The target is a NadR/Ttd14 AAA domain-containing protein from unclassified Candidatus Dependentiae.

Target sequence, possibly a single domain of the protein: MKKKIVVFNGVHGAGKSTLAAALASQDERLVFYPEVGRKVREEVTYNALESGEAFDREVMKREMARDLLLMRSAHVPLVETWHMGNIGYVYARTPHLVDEFTEKLRQQLTYFEPVCIFIHIDWDVFRQRITEKIQPHQVEELIAFYQVIRNATFKLYDELGLPYHIIENQGSMAEGMVKVKECLAEHLD

Starting nanobody, numbered sequentially like the target: EVQLVESGGGLVQAGGSLRLFCAASGFTLSRYTMAWLRQAPGKRREWVALIAYKDITTYADSVKDRFTISRDNAKNTVSLQMNSLKPEDTAIYFCARRQGLDIALWGQGTQVTVSS

Predicted complex (target, then binder):
């Protein structure tokens, strides 16, 4: 019997971490597991653009190790990004690793049954929500980067035969929460 | 020797079409994210289109639905089909190999001029 997990993906600023944390706080069946890549960046000073392969391999190593913990959990894990989202970044940053990492994901899919949720925002909403002090031309380059990641994530879901659900989070968190709860009720109840 | 060579630029009337080509030598193009960028006189460089591993494509809003990026792995080339051209598309167009957000390799560029 495969372990059920819920996987949230979405570009930076889509609100996936906020929604996931709020959802887990309201549903005792769920425990939130934040994105591994963010933790790696917080613990080490990687220049992801310069050292991309070392960073991506560290993320893969930690994600595989965390999977052992998820398998043994008594709850349904709510996981941000997970292997599919990580591979989306690998498409954009270190594409020579894509096939290797996809085969590791295929192995993990023999143990896990993911409920795949993509938290979507339009790029105009992304521009409004980005609060970091960056130059306007850098915002457009970030959009190009995140477009590759998003499109790669959907391509990966399709190639692996993984159904997924797109949840619009263009407005308030309360509106996003209603949509996510309705979606998950069909898979958790 | 690692090199990118653009071609296909020229003068075209508004509403017309043009196809740019970028030939790569010294590396396997299909293993990299390739981009077209452009720079108009007095303007900053802007990205136009990307083609990533397994032909995942993205486009700047200003060219979406008018431009198409593609690559030919057998010829080790990337192309940019430009349709419904406008005077604001006038620029030097560059082929580039990306590494993350950075450009690792540039071509010399090819001029596209769109007359009204």
């Amino acid at each position: 019997m495969k372990k059920k997990i819920v996987v949230f993906n979405g570009v930076h600023g889509a609100g996936k971490s906020t929604l996931a944390a709020a959802l887990a706080s309201q549903d005792e069946r769920l425990v939130f597991y934040p994105e591994v890549g963010r933790k790696v960046r917080e613990e080490v000073t990687y220049n992801a653009l310069e050292s991309g392969e070392a960073f991506d391999r560290e993320v893969m190593k930690r994600e595989m190790a965390r999977d052992l913990l998820l398998m043994r959990s008594a709850h349904v894990p709510l996981v941000e990004t997970w292997h599919m989202g990580n591979i989306g970044y690998v498409y954009a940053r270190t594409p020579h690793l894509v096939d290797e990492f996809t085969e590791k994901l295929r192995q993990q899919l023999t143990y896990f049954e993911p409920v795949c949720i993509f938290i979507h925002i339009d790029w105009d909403v992304f521009r409004q929500r980005i609060t970091e002090k960056i130059q306007p031309h850098q915002v457009e380059e970030l959009i190009a980067f995140y477009q590759v990641i998003r499109n790669a994530t959907f391509k990966l879901y399709d190639e692996l035969g993984l159904p997924y659900h797109i949840i619009e989070n263009q407005g308030s968190m309360a509106e996003g929460m209603v949509k996510v709860k309705e979606c998950l009720a069909e898979h958790l109840d | 020797e690692v090199q990118l060579v653009e071609s296909g630029g020229g003068l075209v009337q508004a509403g017309g079409s043009l196809r740019l080509f970028c030939a790569a030598s010294g590396f396997t193009l299909s293993r990299y994210t390739m981009a077209w960028l452009r720079q108009a006189p007095g303007k900053r460089r802007e990205w136009v289109a990307l083609i990533a591993y397994k032909d995942i494509t993205t486009y700047a809003d200003s060219v979406k639905d008018r431009f198409t990026i593609s690559r030919d792995n057998a010829k080790n080339t990337v192309s940019l089909q430009m349709n419904s051209l406008k005077p604001e598309d006038t620029a030097i167009y560059f082929c580039a190999r990306r590494q993350g957000l950075d450009i690792a390799l540039w071509g010399q560029g090819t001029q596209v001029t769109v007359s009204s």

All structures and outcomes described here are predicted by computation, and none has been measured in an experiment.

The first design carries Arg31Gly in CDR1, and the modelled interaction gets weaker. The binder's arginine only grazes target Pro95 and His96, and glycine keeps just the faint contact with Pro95. So small a change in contacts hardly explains the decline, although the added flexibility of glycine may unsettle the loop. The starting nanobody remains the template, the best design so far and the one on which each new swap is made.

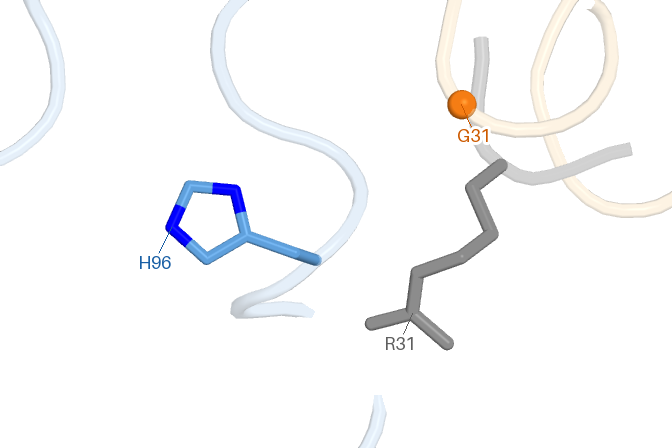
Arg31Gly beside target His96, with the old side chain in gray, the new one in orange and target residues in blue. Each close-up shows one of several predicted models, with close polar atoms joined by dashes; the text counts only contacts that most of the models share.

With Arg31Tyr/Tyr53Leu, the modelled interface deteriorates sharply. In the template, CDR2 residue Tyr53 lies against target Tyr91, Pro95, Val98 and Asp99 and forms a hydrogen bond with Asp99. Leucine cannot make that bond, while tyrosine puts a bulky ring at the peripheral position 31. The variant cannot be placed reliably on the target, and the loss cannot be assigned to either swap.

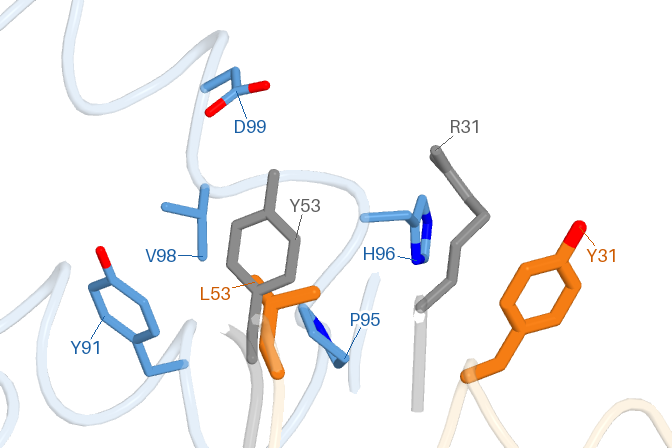
Arg31Tyr/Tyr53Leu with target Tyr91, Pro95, His96, Val98 and Asp99.

Leu50Ser/Ala52Val, a pair of CDR2 swaps, is far inferior by the score. The template's Leu50 rests on target Ala144, and its Ala52 just reaches target Tyr91 and Val148. No dependable binding position emerges for the variant. Serine may give up useful nonpolar contact, or valine may crowd a space suited to alanine.

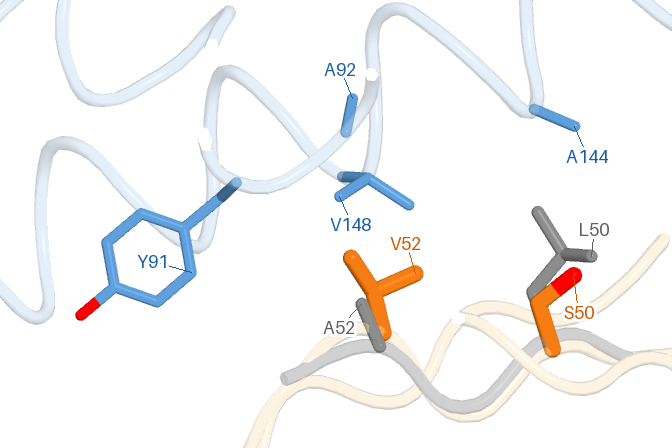
Leu50Ser/Ala52Val, overlaid on the template's pose, with target Tyr91, Ala92, Ala144 and Val148.

The design bearing Thr58Ser/Gly100Val is expected to be a weaker binder. Before the swaps, Thr58 in CDR2 packs against target Gln147, and Gly100 in CDR3 brushes target Ala92 and Arg93. Serine removes a methyl group from the first site, and valine adds a branched side chain to the second. Either could be unfavorable, but the variant's placement is too uncertain to show which.

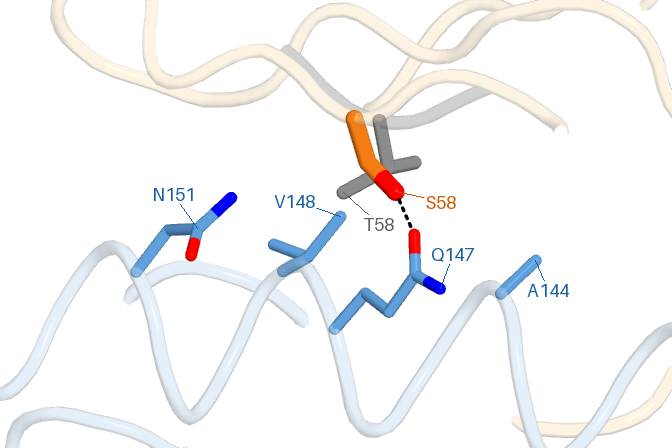
Thr58Ser with target Ala144, Gln147, Val148 and Asn151.

Leu101Pro, in CDR3, makes the modelled interaction weaker. Leucine contacts target Leu142 and Phe145, whereas proline keeps Phe145 and exchanges Leu142 for Leu49. Elsewhere, the binder's Lys54 loses its salt bridge to target Glu159. Since proline still finds nonpolar partners, the cost may come from a small shift of the binder as a whole.

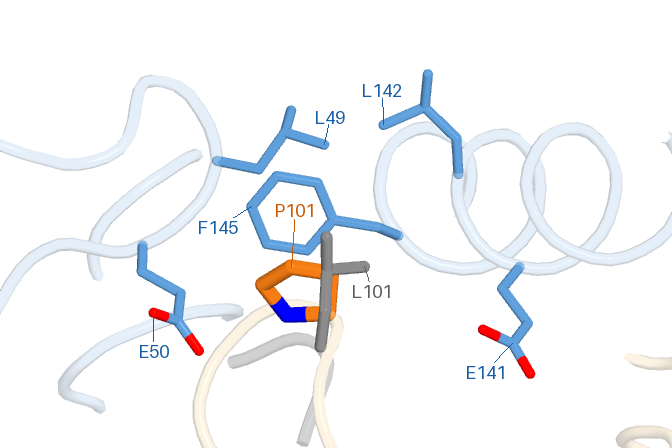
Leu101Pro with target Leu49, Glu50, Glu141, Leu142 and Phe145.

When Tyr53His is made alone, the modelled interface deteriorates greatly, and no convincing pose is found. Histidine retains an aromatic ring, but it is smaller and more polar than tyrosine. It is plausibly a poor partner for the largely nonpolar patch of target Tyr91, Pro95 and Val98, and it may fall short of Asp99.

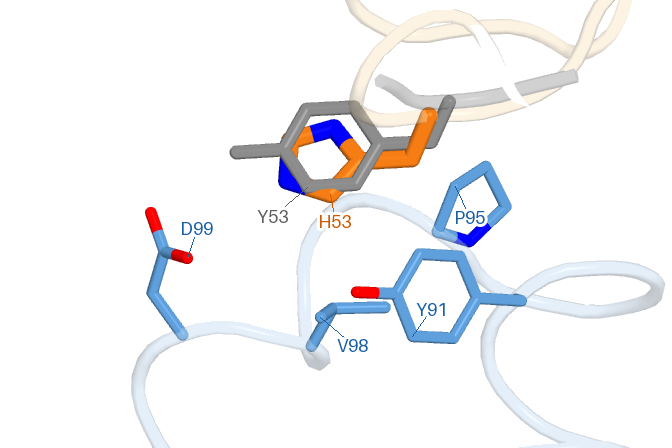
Tyr53His with target Tyr91, Pro95, Val98 and Asp99.

Leu101Val leaves the modelled interaction essentially unchanged. Like proline, valine contacts target Leu49 and Phe145 in place of Leu142 and Phe145, and the binder's framework residue Trp47 gains contact with target Gln147. A smaller nonpolar side chain thus seems adequate here, but it brings no advantage and the template keeps leucine.

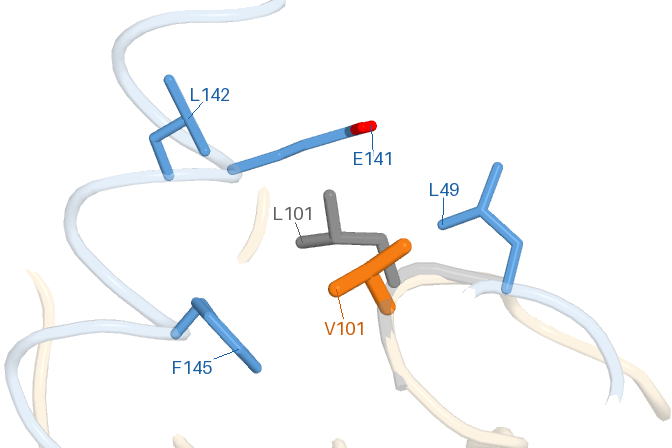
Leu101Val with target Leu49, Glu141, Leu142 and Phe145.

Gly100Pro yields a design expected to be a much weaker binder. The template's glycine makes only glancing contact with target Ala92 and Arg93, and the proline variant has no trustworthy pose. Together with the earlier design containing Val100, this suggests that CDR3 needs either the small size of glycine or its backbone freedom at this point.

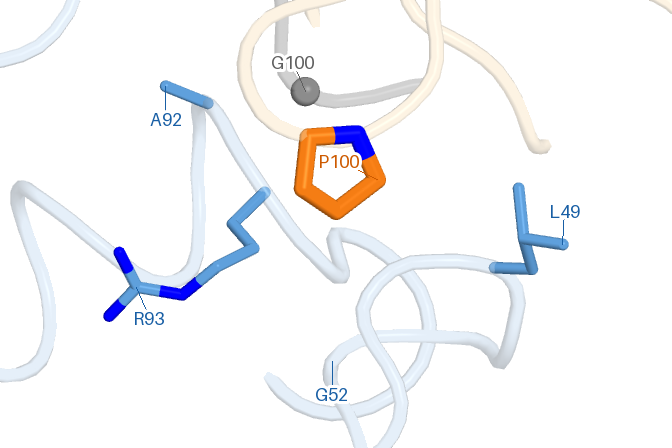
Gly100Pro with target Leu49, Gly52, Ala92 and Arg93.

By the score, Tyr32Gln/Tyr53Gln is markedly inferior. Tyr32 in CDR1 only skims target Pro95, while Tyr53 covers the patch around it and bonds to target Asp99. Both rings give way to flexible polar side chains, and the model no longer docks the binder with confidence. A polar residue at position 53 may again be unsuitable, though the swap at 32 could contribute.

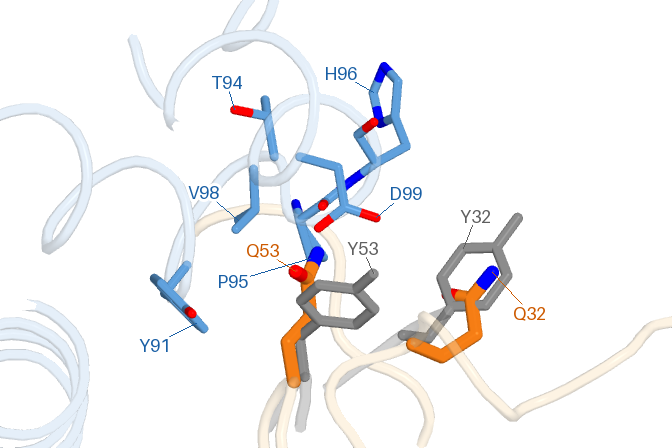
Tyr32Gln/Tyr53Gln, overlaid on the template's pose, with target Tyr91, Thr94, Pro95, His96, Val98 and Asp99.

Under Tyr53His/Ile56Val, the modelled interaction becomes far weaker, with no reliable pose. The template's Ile56, in CDR2, nestles among target Tyr91, Asn151, Ala152 and Lys155, and valine would fill less of that space. Because Tyr53His alone already causes a large decline, the design shows only that valine does not compensate for it.

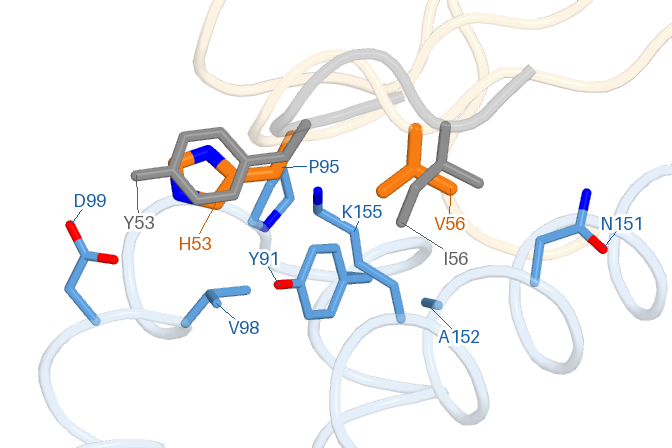
Tyr53His/Ile56Val with target Tyr91, Pro95, Val98, Asp99, Asn151, Ala152 and Lys155.

Arg98Tyr, in CDR3, improves the modelled interface. Neither arginine nor tyrosine holds a steady contact with the target in this comparison, and the binder's Leu50 even loses its packing against target Ala144. The contacts therefore do not account for the gain, which might reflect the shape of the loop or the removal of a positive charge. This design becomes the template.

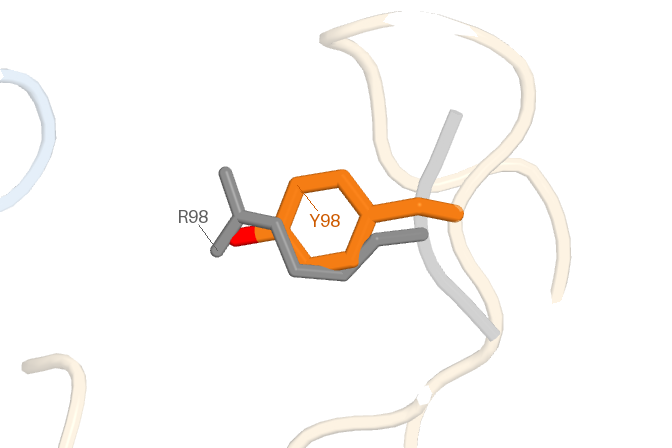
Arg98Tyr, with no target residue near enough to be drawn.

With Thr33Asn in CDR1, the modelled interaction gets stronger. Threonine scarcely reaches target Tyr91 and Ala92, whereas asparagine forms hydrogen bonds to the backbone of both. Its amide extends farther than the threonine hydroxyl and can donate to backbone carbonyls, which probably turns a loose approach into a specific attachment. Asn33 joins Tyr98 in the template.

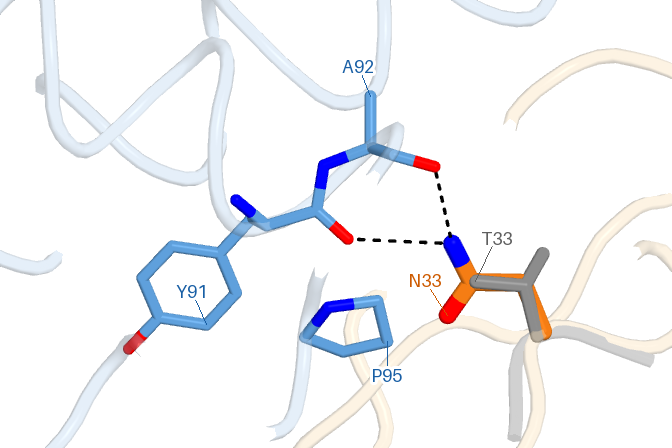
Thr33Asn with target Tyr91, Ala92 and Pro95.

Leu29Val/Asn33Thr is expected to bind more weakly than that template. Position 29 in CDR1 has no lasting contact with the target as either leucine or valine. Restoring threonine removes the hydrogen bonds to the backbone of target Tyr91 and Ala92, and the binder's Leu50 loses a contact the template makes with target Val148. The result agrees with the benefit of asparagine seen in isolation, though an effect of Val29 cannot be excluded. The template is kept.

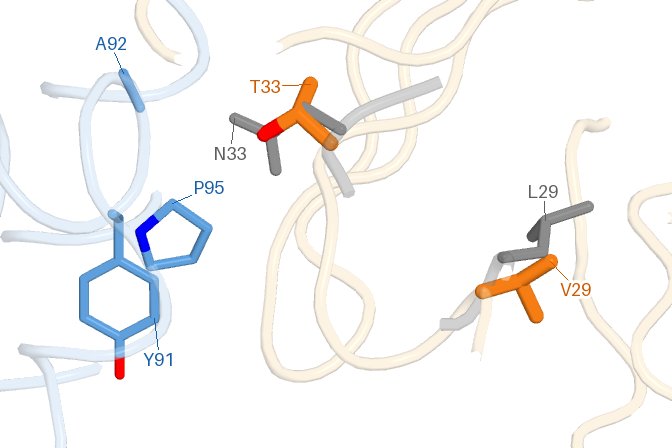
Leu29Val/Asn33Thr with target Tyr91, Ala92 and Pro95.

Tyr53Val/Thr58Val is superior by the score. Val53 still contacts target Tyr91 and Pro95, but gives up Val98 and Asp99, including the hydrogen bond. Val58 lies against target Gln147 and Val148, as threonine does in the template, with a methyl group replacing the hydroxyl. The binder's Asn33 gains contact with target Pro95, while its Ala52 loses contact with target Val148.

The tyrosine and its bond to Asp99 are therefore dispensable in this setting. Compact, β-branched valine may fit where leucine, histidine and glutamine do not, but those were tried before Asn33 and Tyr98 were present. The gain could equally come from the more nonpolar surface at position 58. Neither swap is tested alone, and both pass into the template.

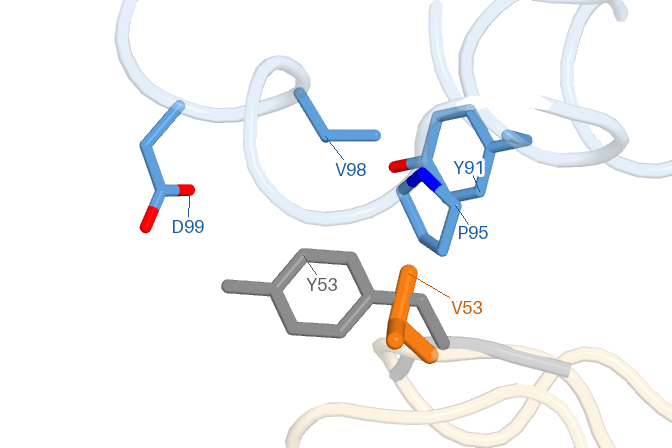
Tyr53Val with target Tyr91, Pro95, Val98 and Asp99.

Leu101Pro, made on this template, leaves the modelled interface about as good as before. Leucine now contacts target Ala92, Arg93 and Phe145, of which proline keeps only Phe145. The binder's Gly100 gains a backbone-to-backbone hydrogen bond with target Ala92, while its Tyr98 loses a contact it has by now acquired with Phe145. These changes may offset one another, and leucine is retained. The same swap is unfavorable in the starting nanobody, so its effect appears to depend on the surrounding residues.

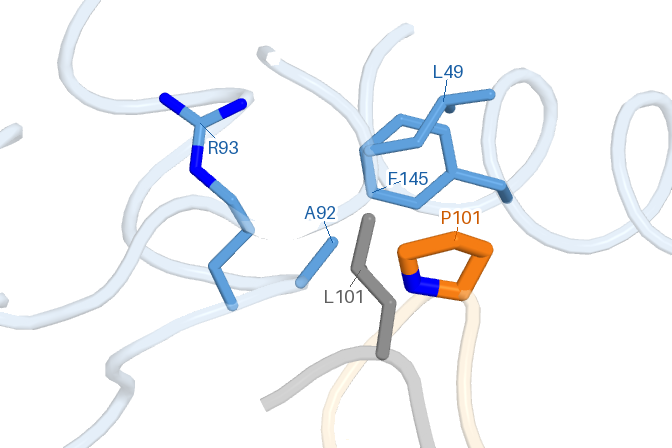
Leu101Pro with target Leu49, Ala92, Arg93 and Phe145.

The best design overall carries Thr33Asn/Tyr53Val/Thr58Val/Arg98Tyr. Its interface is modelled with confidence, and it is expected to be a much stronger binder than the starting nanobody.

Final sequence: EVQLVESGGGLVQAGGSLRLFCAASGFTLSRYNMAWLRQAPGKRREWVALIAVKDITVYADSVKDRFTISRDNAKNTVSLQMNSLKPEDTAIYFCARYQGLDIALWGQGTQVTVSS

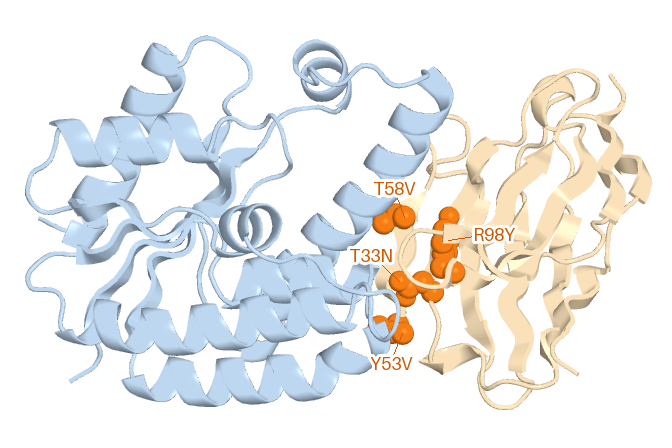
The final complex, with the target in pale blue, the binder in pale orange and the side chains that differ from the start as orange spheres.

Against this largely helical site, the predictions favor nonpolar packing supported by well-placed hydrogen bonds. At binder position 33 they favor asparagine, whose amide reaches the backbone of target Tyr91 and Ala92. In CDR2 they favor valines at 53 and 58, taken as a pair, against target Tyr91 and Pro95 and against Gln147 and Val148, respectively. Leu50 and Ile56 extend this nonpolar face. In CDR3, tyrosine is preferred to arginine at 98, and a nonpolar residue suits 101, both lying against target Phe145 in the final model.

The polar contacts of the final model also include salt bridges from binder Lys54 to target Asp99 and from binder Asp61 to target Arg127. Binder Arg44 forms a hydrogen bond with target His137, and the backbone at binder positions 57 and 59 bonds to target Asn151 and Gln147. No swap tests these residues directly.

The predictions disfavor glycine at binder position 31, proline at 100 and histidine at 53. Leucine or glutamine at 53, valine at 100 and the Leu50Ser/Ala52Val pair also warrant caution, although the evidence against them comes only from combined swaps.